Client: The target is phosphoglycerate mutase from Lactobacillaceae: MKRITLYLVRHGQTFFNRYNRMQGWSDSPLTEKGIADAELAGKQLSKVNFAQAYSSDRSRAMDTAKIILKKSFYLDTPYTITPHFREEFYGYYEGEDSAKAWYMTGASHDAKTFKEIITKYSLDASKDFMKEADPFNDAENAAEYWARVGKGFKQIRSECSDGDNVLMVSHGTTIRSIVGKFGNGQFDVTVSPMNGSITKVVLTDEGVTVQSYNELTL

The starting design is a 70-residue minibinder: MSKSKFANKLAPKVFARLGDNEEGLELLMEFVRLVYEEDLTYDQALDVIAAKNPRIAAIIRKHVEEVERE

Co-folded model of the target and the binder:
């Protein structure tokens, strides 16, 4: 049975994170703290011999991946950019104040915050509600989101080998959603993963399992 | 073998010796960068490391010699 250990890293803090703005497919630069987040993650991961490294195609993830790989004791790690592990697409709400966006998203469902939506309903429901509230219907719903992420798992399974350690620099809600879906209720996904945190997931031919969530240190 | 393959064979041997010695690990990273990024020979890079910490340089040199024999 093929067994791949995927190290999911949330990109370093960005200006949109600091301003509390919706940031899916939109993007903003890493802050000075965001660079430090990436450097800390790189230090923690420096002794891991990654057979492959990936990031999403958002500059915040690519910049974080480059900092991590520069800290590695292992040289010339193959590095691939993929659209499949992007953050959720928030459609009309991209760049909006996050509290306002989630209030508008949850209003017709008797919820006022992201935490209330996911506690009362689910992470998947939050995606469906966002698309519902989007006046242009452009946001990703849960089905569209998981179809895209599923292509990402298929990509890694096809491109990596049994026993490989694999780096994936991705995004807060993507990592959180994977842990929620595959974590068997063992992890508190009402807690957002910290910028620069490491989440370990094992991909097999038959499934996905979560080993750890939201750790700043190995 | 290429410089990167050599460095990737060297690193785990030196890790096993250095453990959590933070200065030693930083000097190993500097050694690798001097050779790979600055294009120094192994002896030139080892001279730079030895000026800072001769014991760490000796550890690195021993394992460089091990990998060269492979």
């Amino acid at each position: 049975m093929k067994r791949i250990t995927l190290y999911l890293v949330r990109h370093g803090q960005t200006f949109f994170n600091r301003y509390n703005r919706m940031q899916g497919w939109s993007d903003s630069p890493l802050t000075e703290k965001g660079i430090a987040d990436a450097e800390l993650a790189g230090k923690q991961l420096s002794k891991v011999n990654f057979a492959q490294a990936y990031s999403s195609d958002r500059s915040r993830a690519m910049d974080t991946a480059k900092i991590i790989l520069k800290k590695s004791f292992y040289l010339d790690t193959p590095y691939t950019i993929t659209p499949h592990f992007r953050e959720e697409f928030y459609g009309y709400y991209e760049g909006e104040d996050s509290a306002k966006a989630w209030y508008m998203t949850g209003a017709s469902h008797d919820a006022k915050t992201f935490k209330e939506i996911i506690t009362k309903y689910s992470l998947d429901a939050s995606k469906d509600f966002m698309k519902e509230a989007d006046p242009f219907n452009d946001a990703e719903n849960a089905a569209e989101y998981w179809a895209r992420v599923g292509k990402g798992f298929k990509q890694i399974r096809s491109e990596c080998s049994d026993g490989d350690n694999v780096l994936m620099v991705s995004h807060g809600t993507t990592i959180r959603s994977i842990v929620g879906k595959f974590g068997n209720g063992q992890f508190d996904v009402t807690v957002s993963p910290m910028n620069g945190s490491i989440t370990k997931v094992v991909l097999t031919d038959e499934g996905v399992t979560v080993q750890s969530y939201n750790e700043l240190t190995l | 073998m290429s410089k990167s393959k050599f460095a990737n064979k060297l690193a785990p041997k030196v890790f096993a010796r250095l453990g959590d010695n933070e200065e030693g690990l930083e000097l190993l990273m500097e050694f690798v960068r001097l050779v790979y990024e600055e294009d120094l020979t192994y002896d030139q890079a080892l001279d730079v490391i030895a000026a800072k910490n001769p014991r760490i340089a000796a550890i690195i040199r021993k394992h460089v010699e091990e990998v060269e024999r492979e």

Where do they meet?

Consultant: All structures and effects here are predicted; none comes from a measurement. The site centers on target loop residues Lys47, Phe73, Tyr74, Leu75 and Asp76, which the binder covers with its first two helices and the loop between them.

Client: Is the A11L variant a poorer binder than the starting design?

Consultant: No, it is predicted to be equivalent. In helix 1, Ala11 only grazes the target's Phe73, while leucine rests against Phe73 and Tyr74. Binder Arg33 gains a hydrogen bond to the target's Ser72 backbone, but binder Ser4 and Ala7 leave target Leu75, and Ser4 loses its hydrogen bond to Asp76. The changes may cancel, and Ala11 stays.

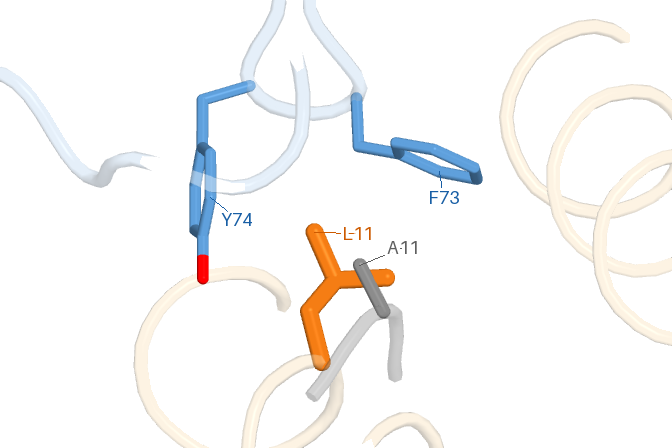
A11L, with the old side chain gray, the new one orange, and target Phe73 and Tyr74 blue. These views use one predicted model apiece and draw its polar contacts as dashes; a bond that most other predictions lack is treated as absent in the text.

Client: Is the binder worse after F15L?

Consultant: Yes, it is predicted to bind far worse. Phe15, in helix 1, lies against the target's Lys47, Phe73 and Tyr74. With leucine, no reliable binding arrangement emerges, perhaps because spanning those residues takes a broad ring.

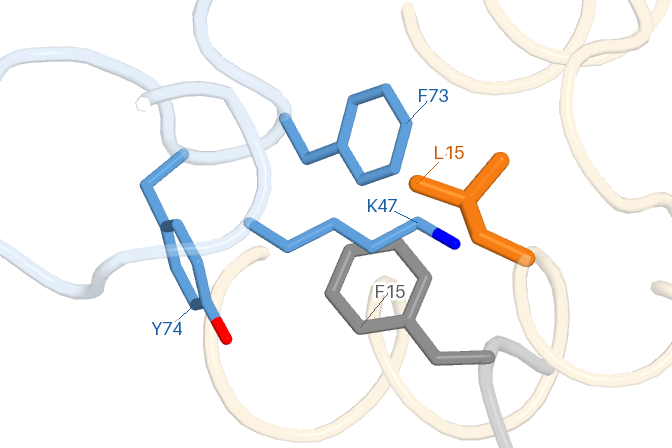
F15L beside target Lys47, Phe73 and Tyr74.

Client: Would you rate N8F as positive, negative or null for affinity?

Consultant: Strongly negative, by prediction. Asn8, in helix 1, touches target Tyr74 and hydrogen-bonds to the backbone of Leu75. A phenylalanine side chain cannot make that bond, which may be why the variant's placement is uncertain.

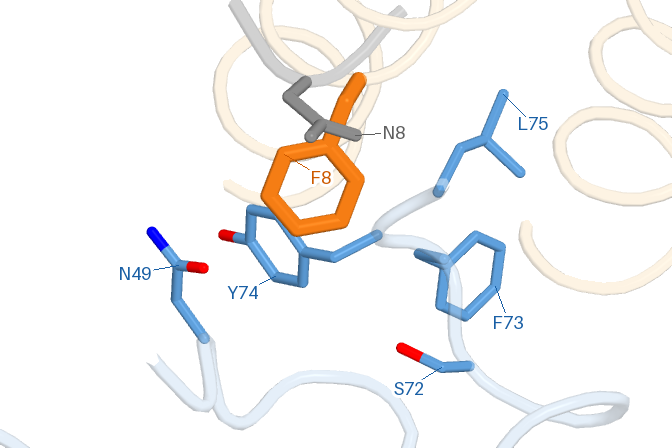
N8F laid onto the earlier design's pose, near target Phe73, Tyr74 and Leu75.

Client: What happens to affinity when Y36F is introduced?

Consultant: Predicted affinity falls sharply. Tyr36, in helix 2, contacts target Leu75 and hydrogen-bonds to Asp76. Phenylalanine lacks only the hydroxyl, yet the variant has no dependable docking position, suggesting that this bond matters.

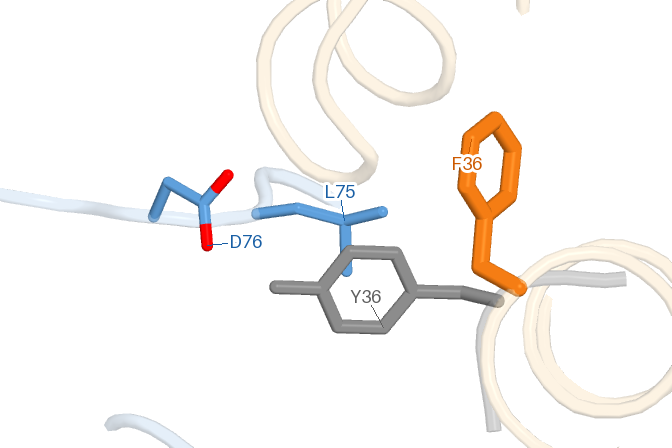
Y36F laid onto the earlier design's pose, near target Leu75 and Asp76.

Client: What is the expected affinity change for M29I?

Consultant: A large predicted decrease. Met29, in helix 2, leans on target Phe73, and isoleucine leaves the complex poorly defined. Branching next to the backbone may fit badly where flexible methionine can reach the ring.

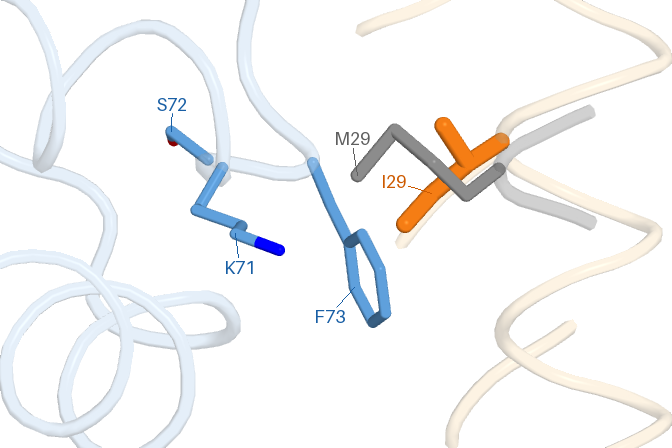
M29I beside target Lys71, Ser72 and Phe73.

Client: Does L25E improve binding, or is it a liability?

Consultant: It's a predicted liability. Leu25, in helix 2, sits against target Lys47 and Phe73. Glutamate could in principle pair with the lysine, but no convincing complex appears. Losing nonpolar contact with Phe73 is a plausible cause.

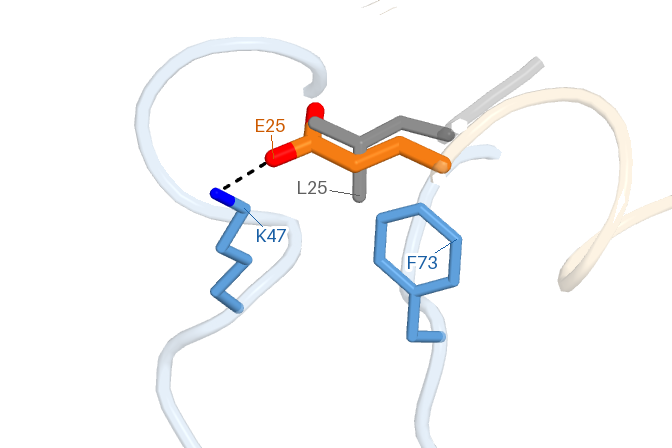
L25E beside target Lys47 and Phe73.

Client: Is the A7L variant a poorer binder than the best design so far, still the starting one?

Consultant: No, it is predicted to be a far better binder. Both alanine and leucine at this helix 1 position touch target Leu75, and binder Asn8 now packs against it too. The larger side chain probably buries Leu75 more fully. A7L is carried forward.

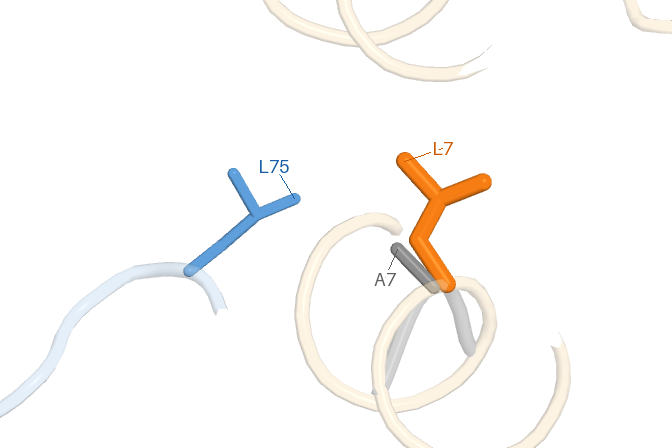
A7L beside target Leu75.

Client: Is that new design worse after G19Y?

Consultant: Yes, its computed binding is far worse. The backbone of Gly19, in the binder's loop, hydrogen-bonds to target Lys47, whereas tyrosine makes no lasting contact with the target. The loop may need a shape that glycine adopts more easily.

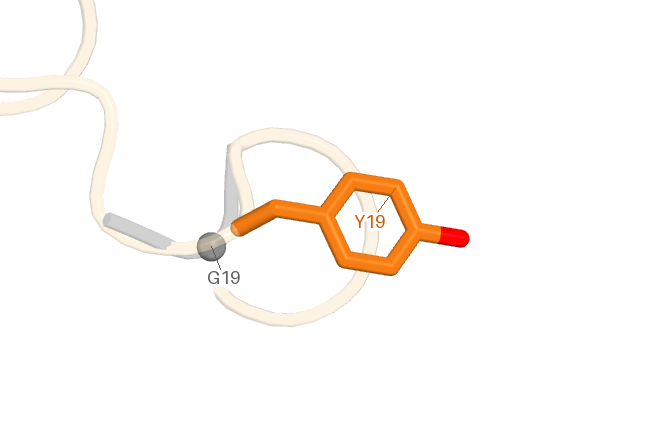
G19Y, with no target residue close enough to be drawn.

Client: Is M29F positive, negative or null for affinity?

Consultant: Null, the predictions suggest. Phenylalanine keeps methionine's contact with target Phe73 and adds Lys71, without evident benefit. Unlike isoleucine, neither branches next to the backbone, which may explain the tolerance. Met29 stays.

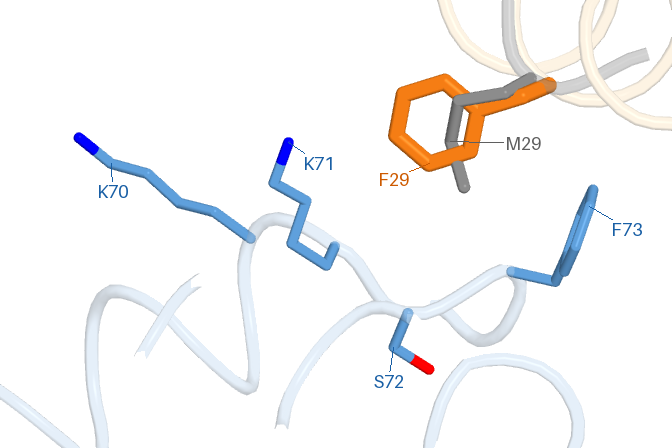
M29F beside target Lys70, Lys71, Ser72 and Phe73.

Client: What happens to affinity with S4F?

Consultant: Modelled affinity drops steeply. Ser4, in helix 1, touches target Leu75 and Asp76 and hydrogen-bonds to the latter. Phenylalanine touches both but loses the bond, and its ring may be too bulky here.

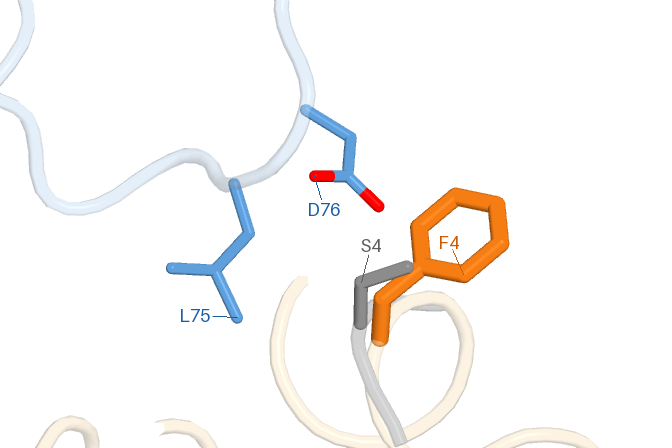
S4F beside target Leu75 and Asp76.

Client: What change is expected for L7F?

Consultant: A large decrease in computed affinity. Phenylalanine meets target Leu75 as leucine does, but binder Asn8 loses its packing there. Leucine seems to fill a space that alanine underfills and a rigid ring fits poorly.

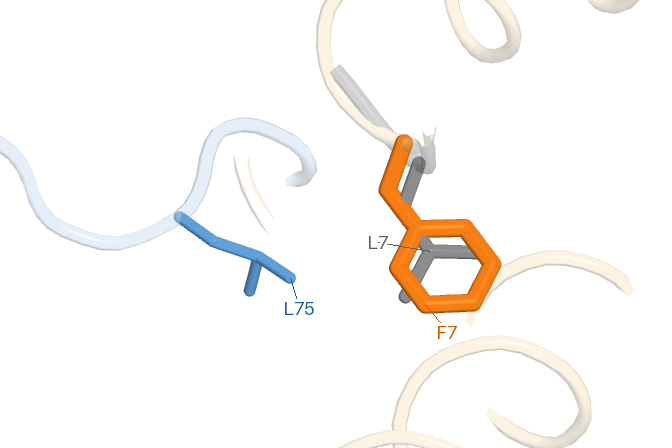
L7F beside target Leu75.

Client: Is V32Y an improvement or a liability?

Consultant: A severe liability, by prediction. Val32, in helix 2, contacts target Leu75, and tyrosine also reaches Phe73. Binder Ala11 gains contact with target Tyr74, and binder Asp20 forms a salt bridge with target Lys47. These added contacts don't explain the loss.

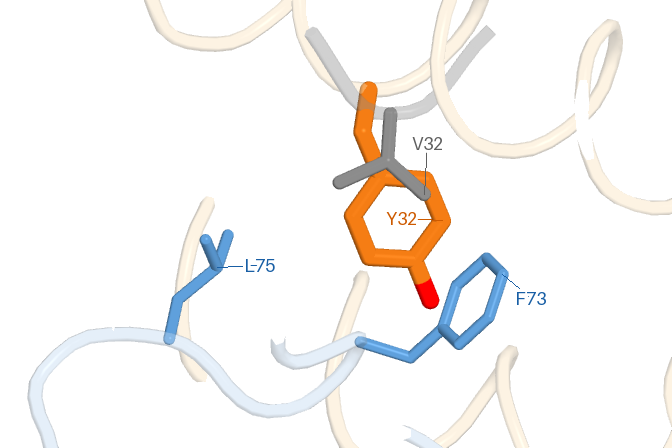
V32Y beside target Phe73 and Leu75.

Client: Is the S4V variant a poorer binder than the best design so far?

Consultant: No, it is predicted to be a better one. Valine stays against target Leu75 and Asp76 while giving up serine's hydrogen bond. Phenylalanine loses that bond too, so size probably separates them, with compact, nonpolar valine suiting Leu75. S4V is kept alongside A7L.

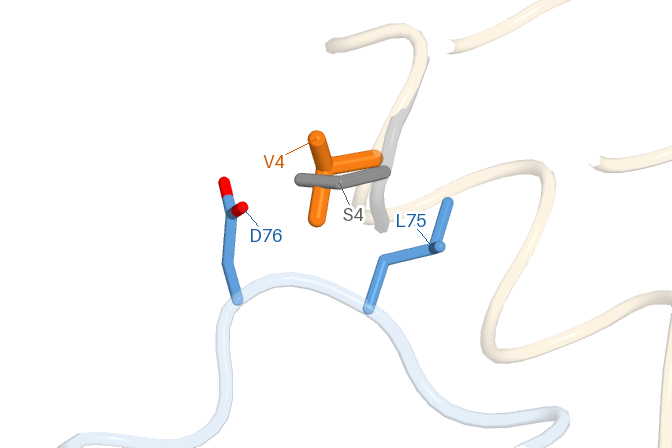
S4V beside target Leu75 and Asp76.

Client: Does that design bind worse after L25Y?

Consultant: Yes, it is expected to bind worse. Tyrosine retains leucine's contacts with target Lys47 and Phe73, but the hydrogen bond from binder Gly19 to Lys47 disappears. The larger ring may disturb how the loop meets that lysine.

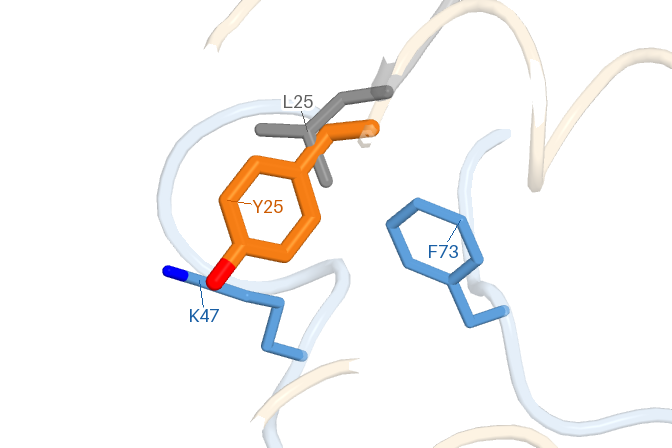
L25Y beside target Lys47 and Phe73.

Client: How does V32I rate for affinity: positive, negative or null?

Consultant: Positive, as modelled. Isoleucine rests on target Leu75 just as valine does. Its extra carbon probably tightens the fit without tyrosine's bulk. This mutation joins S4V and A7L.

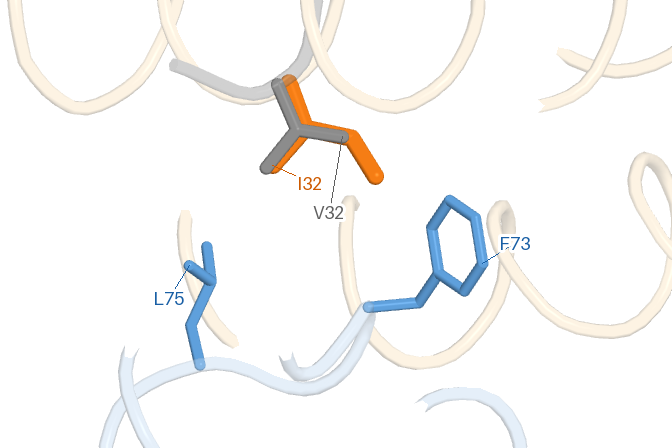
V32I beside target Phe73 and Leu75.

Client: What happens to affinity when L25R is introduced?

Consultant: Predicted affinity falls a long way. Arginine keeps leucine's contact with target Phe73 but trades Lys47 for Lys43, hydrogen-bonding to the target's Lys43 backbone and to Ser46. Its positive charge sits near that of Lys43, and repulsion may outweigh the new bonds. Leu25 stays.

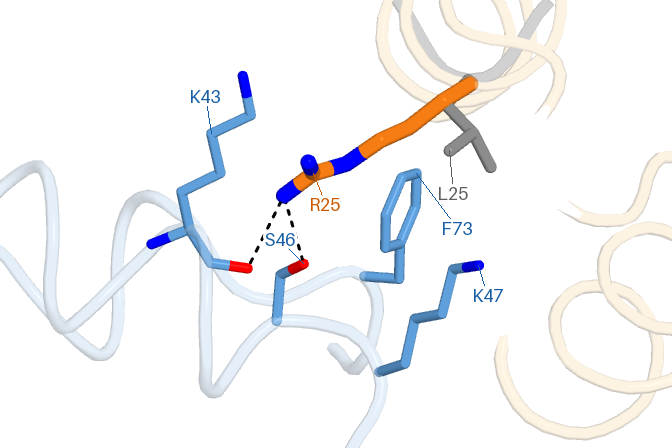
L25R beside target Lys43, Ser46, Lys47 and Phe73.

Client: Which design is best overall?

Consultant: The one carrying S4V, A7L and V32I: MSKVKFLNKLAPKVFARLGDNEEGLELLMEFIRLVYEEDLTYDQALDVIAAKNPRIAAIIRKHVEEVERE

It is predicted to bind far better than the start. Its interface is modelled with confidence and includes a salt bridge from binder Glu22 to target Lys43.

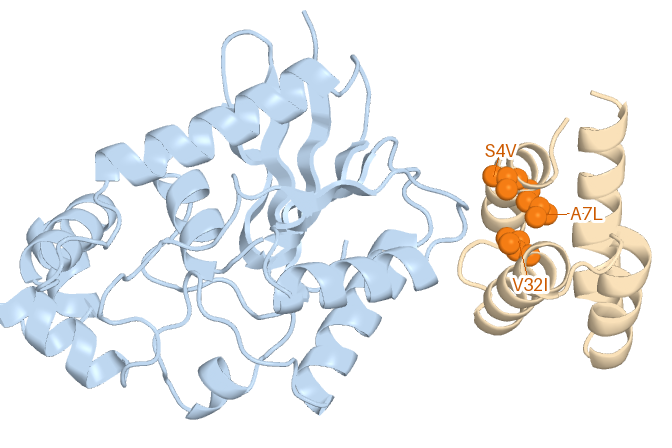
The final complex, with the target pale blue, the binder pale orange, and the S4V, A7L and V32I side chains as orange spheres.

Client: What does this target want from a binder?

Consultant: The predictions favor moderately sized aliphatic side chains around target Leu75, supplied by binder Val4, Leu7 and Ile32. Around target Phe73 and Tyr74, they favor a ring at binder position 15, leucine at 25, and methionine or phenylalanine at 29. Binder Pro12 and Leu28 also pack there, though no variant tests them.

They also favor keeping binder Asn8, Gly19 and Tyr36, which hydrogen-bond to the target's Leu75 backbone, Lys47 and Asp76, respectively. They argue against aromatic rings at 4, 7 and 32, charge or tyrosine at 25, and isoleucine at 29. A close fit appears to matter more here than extra contacts.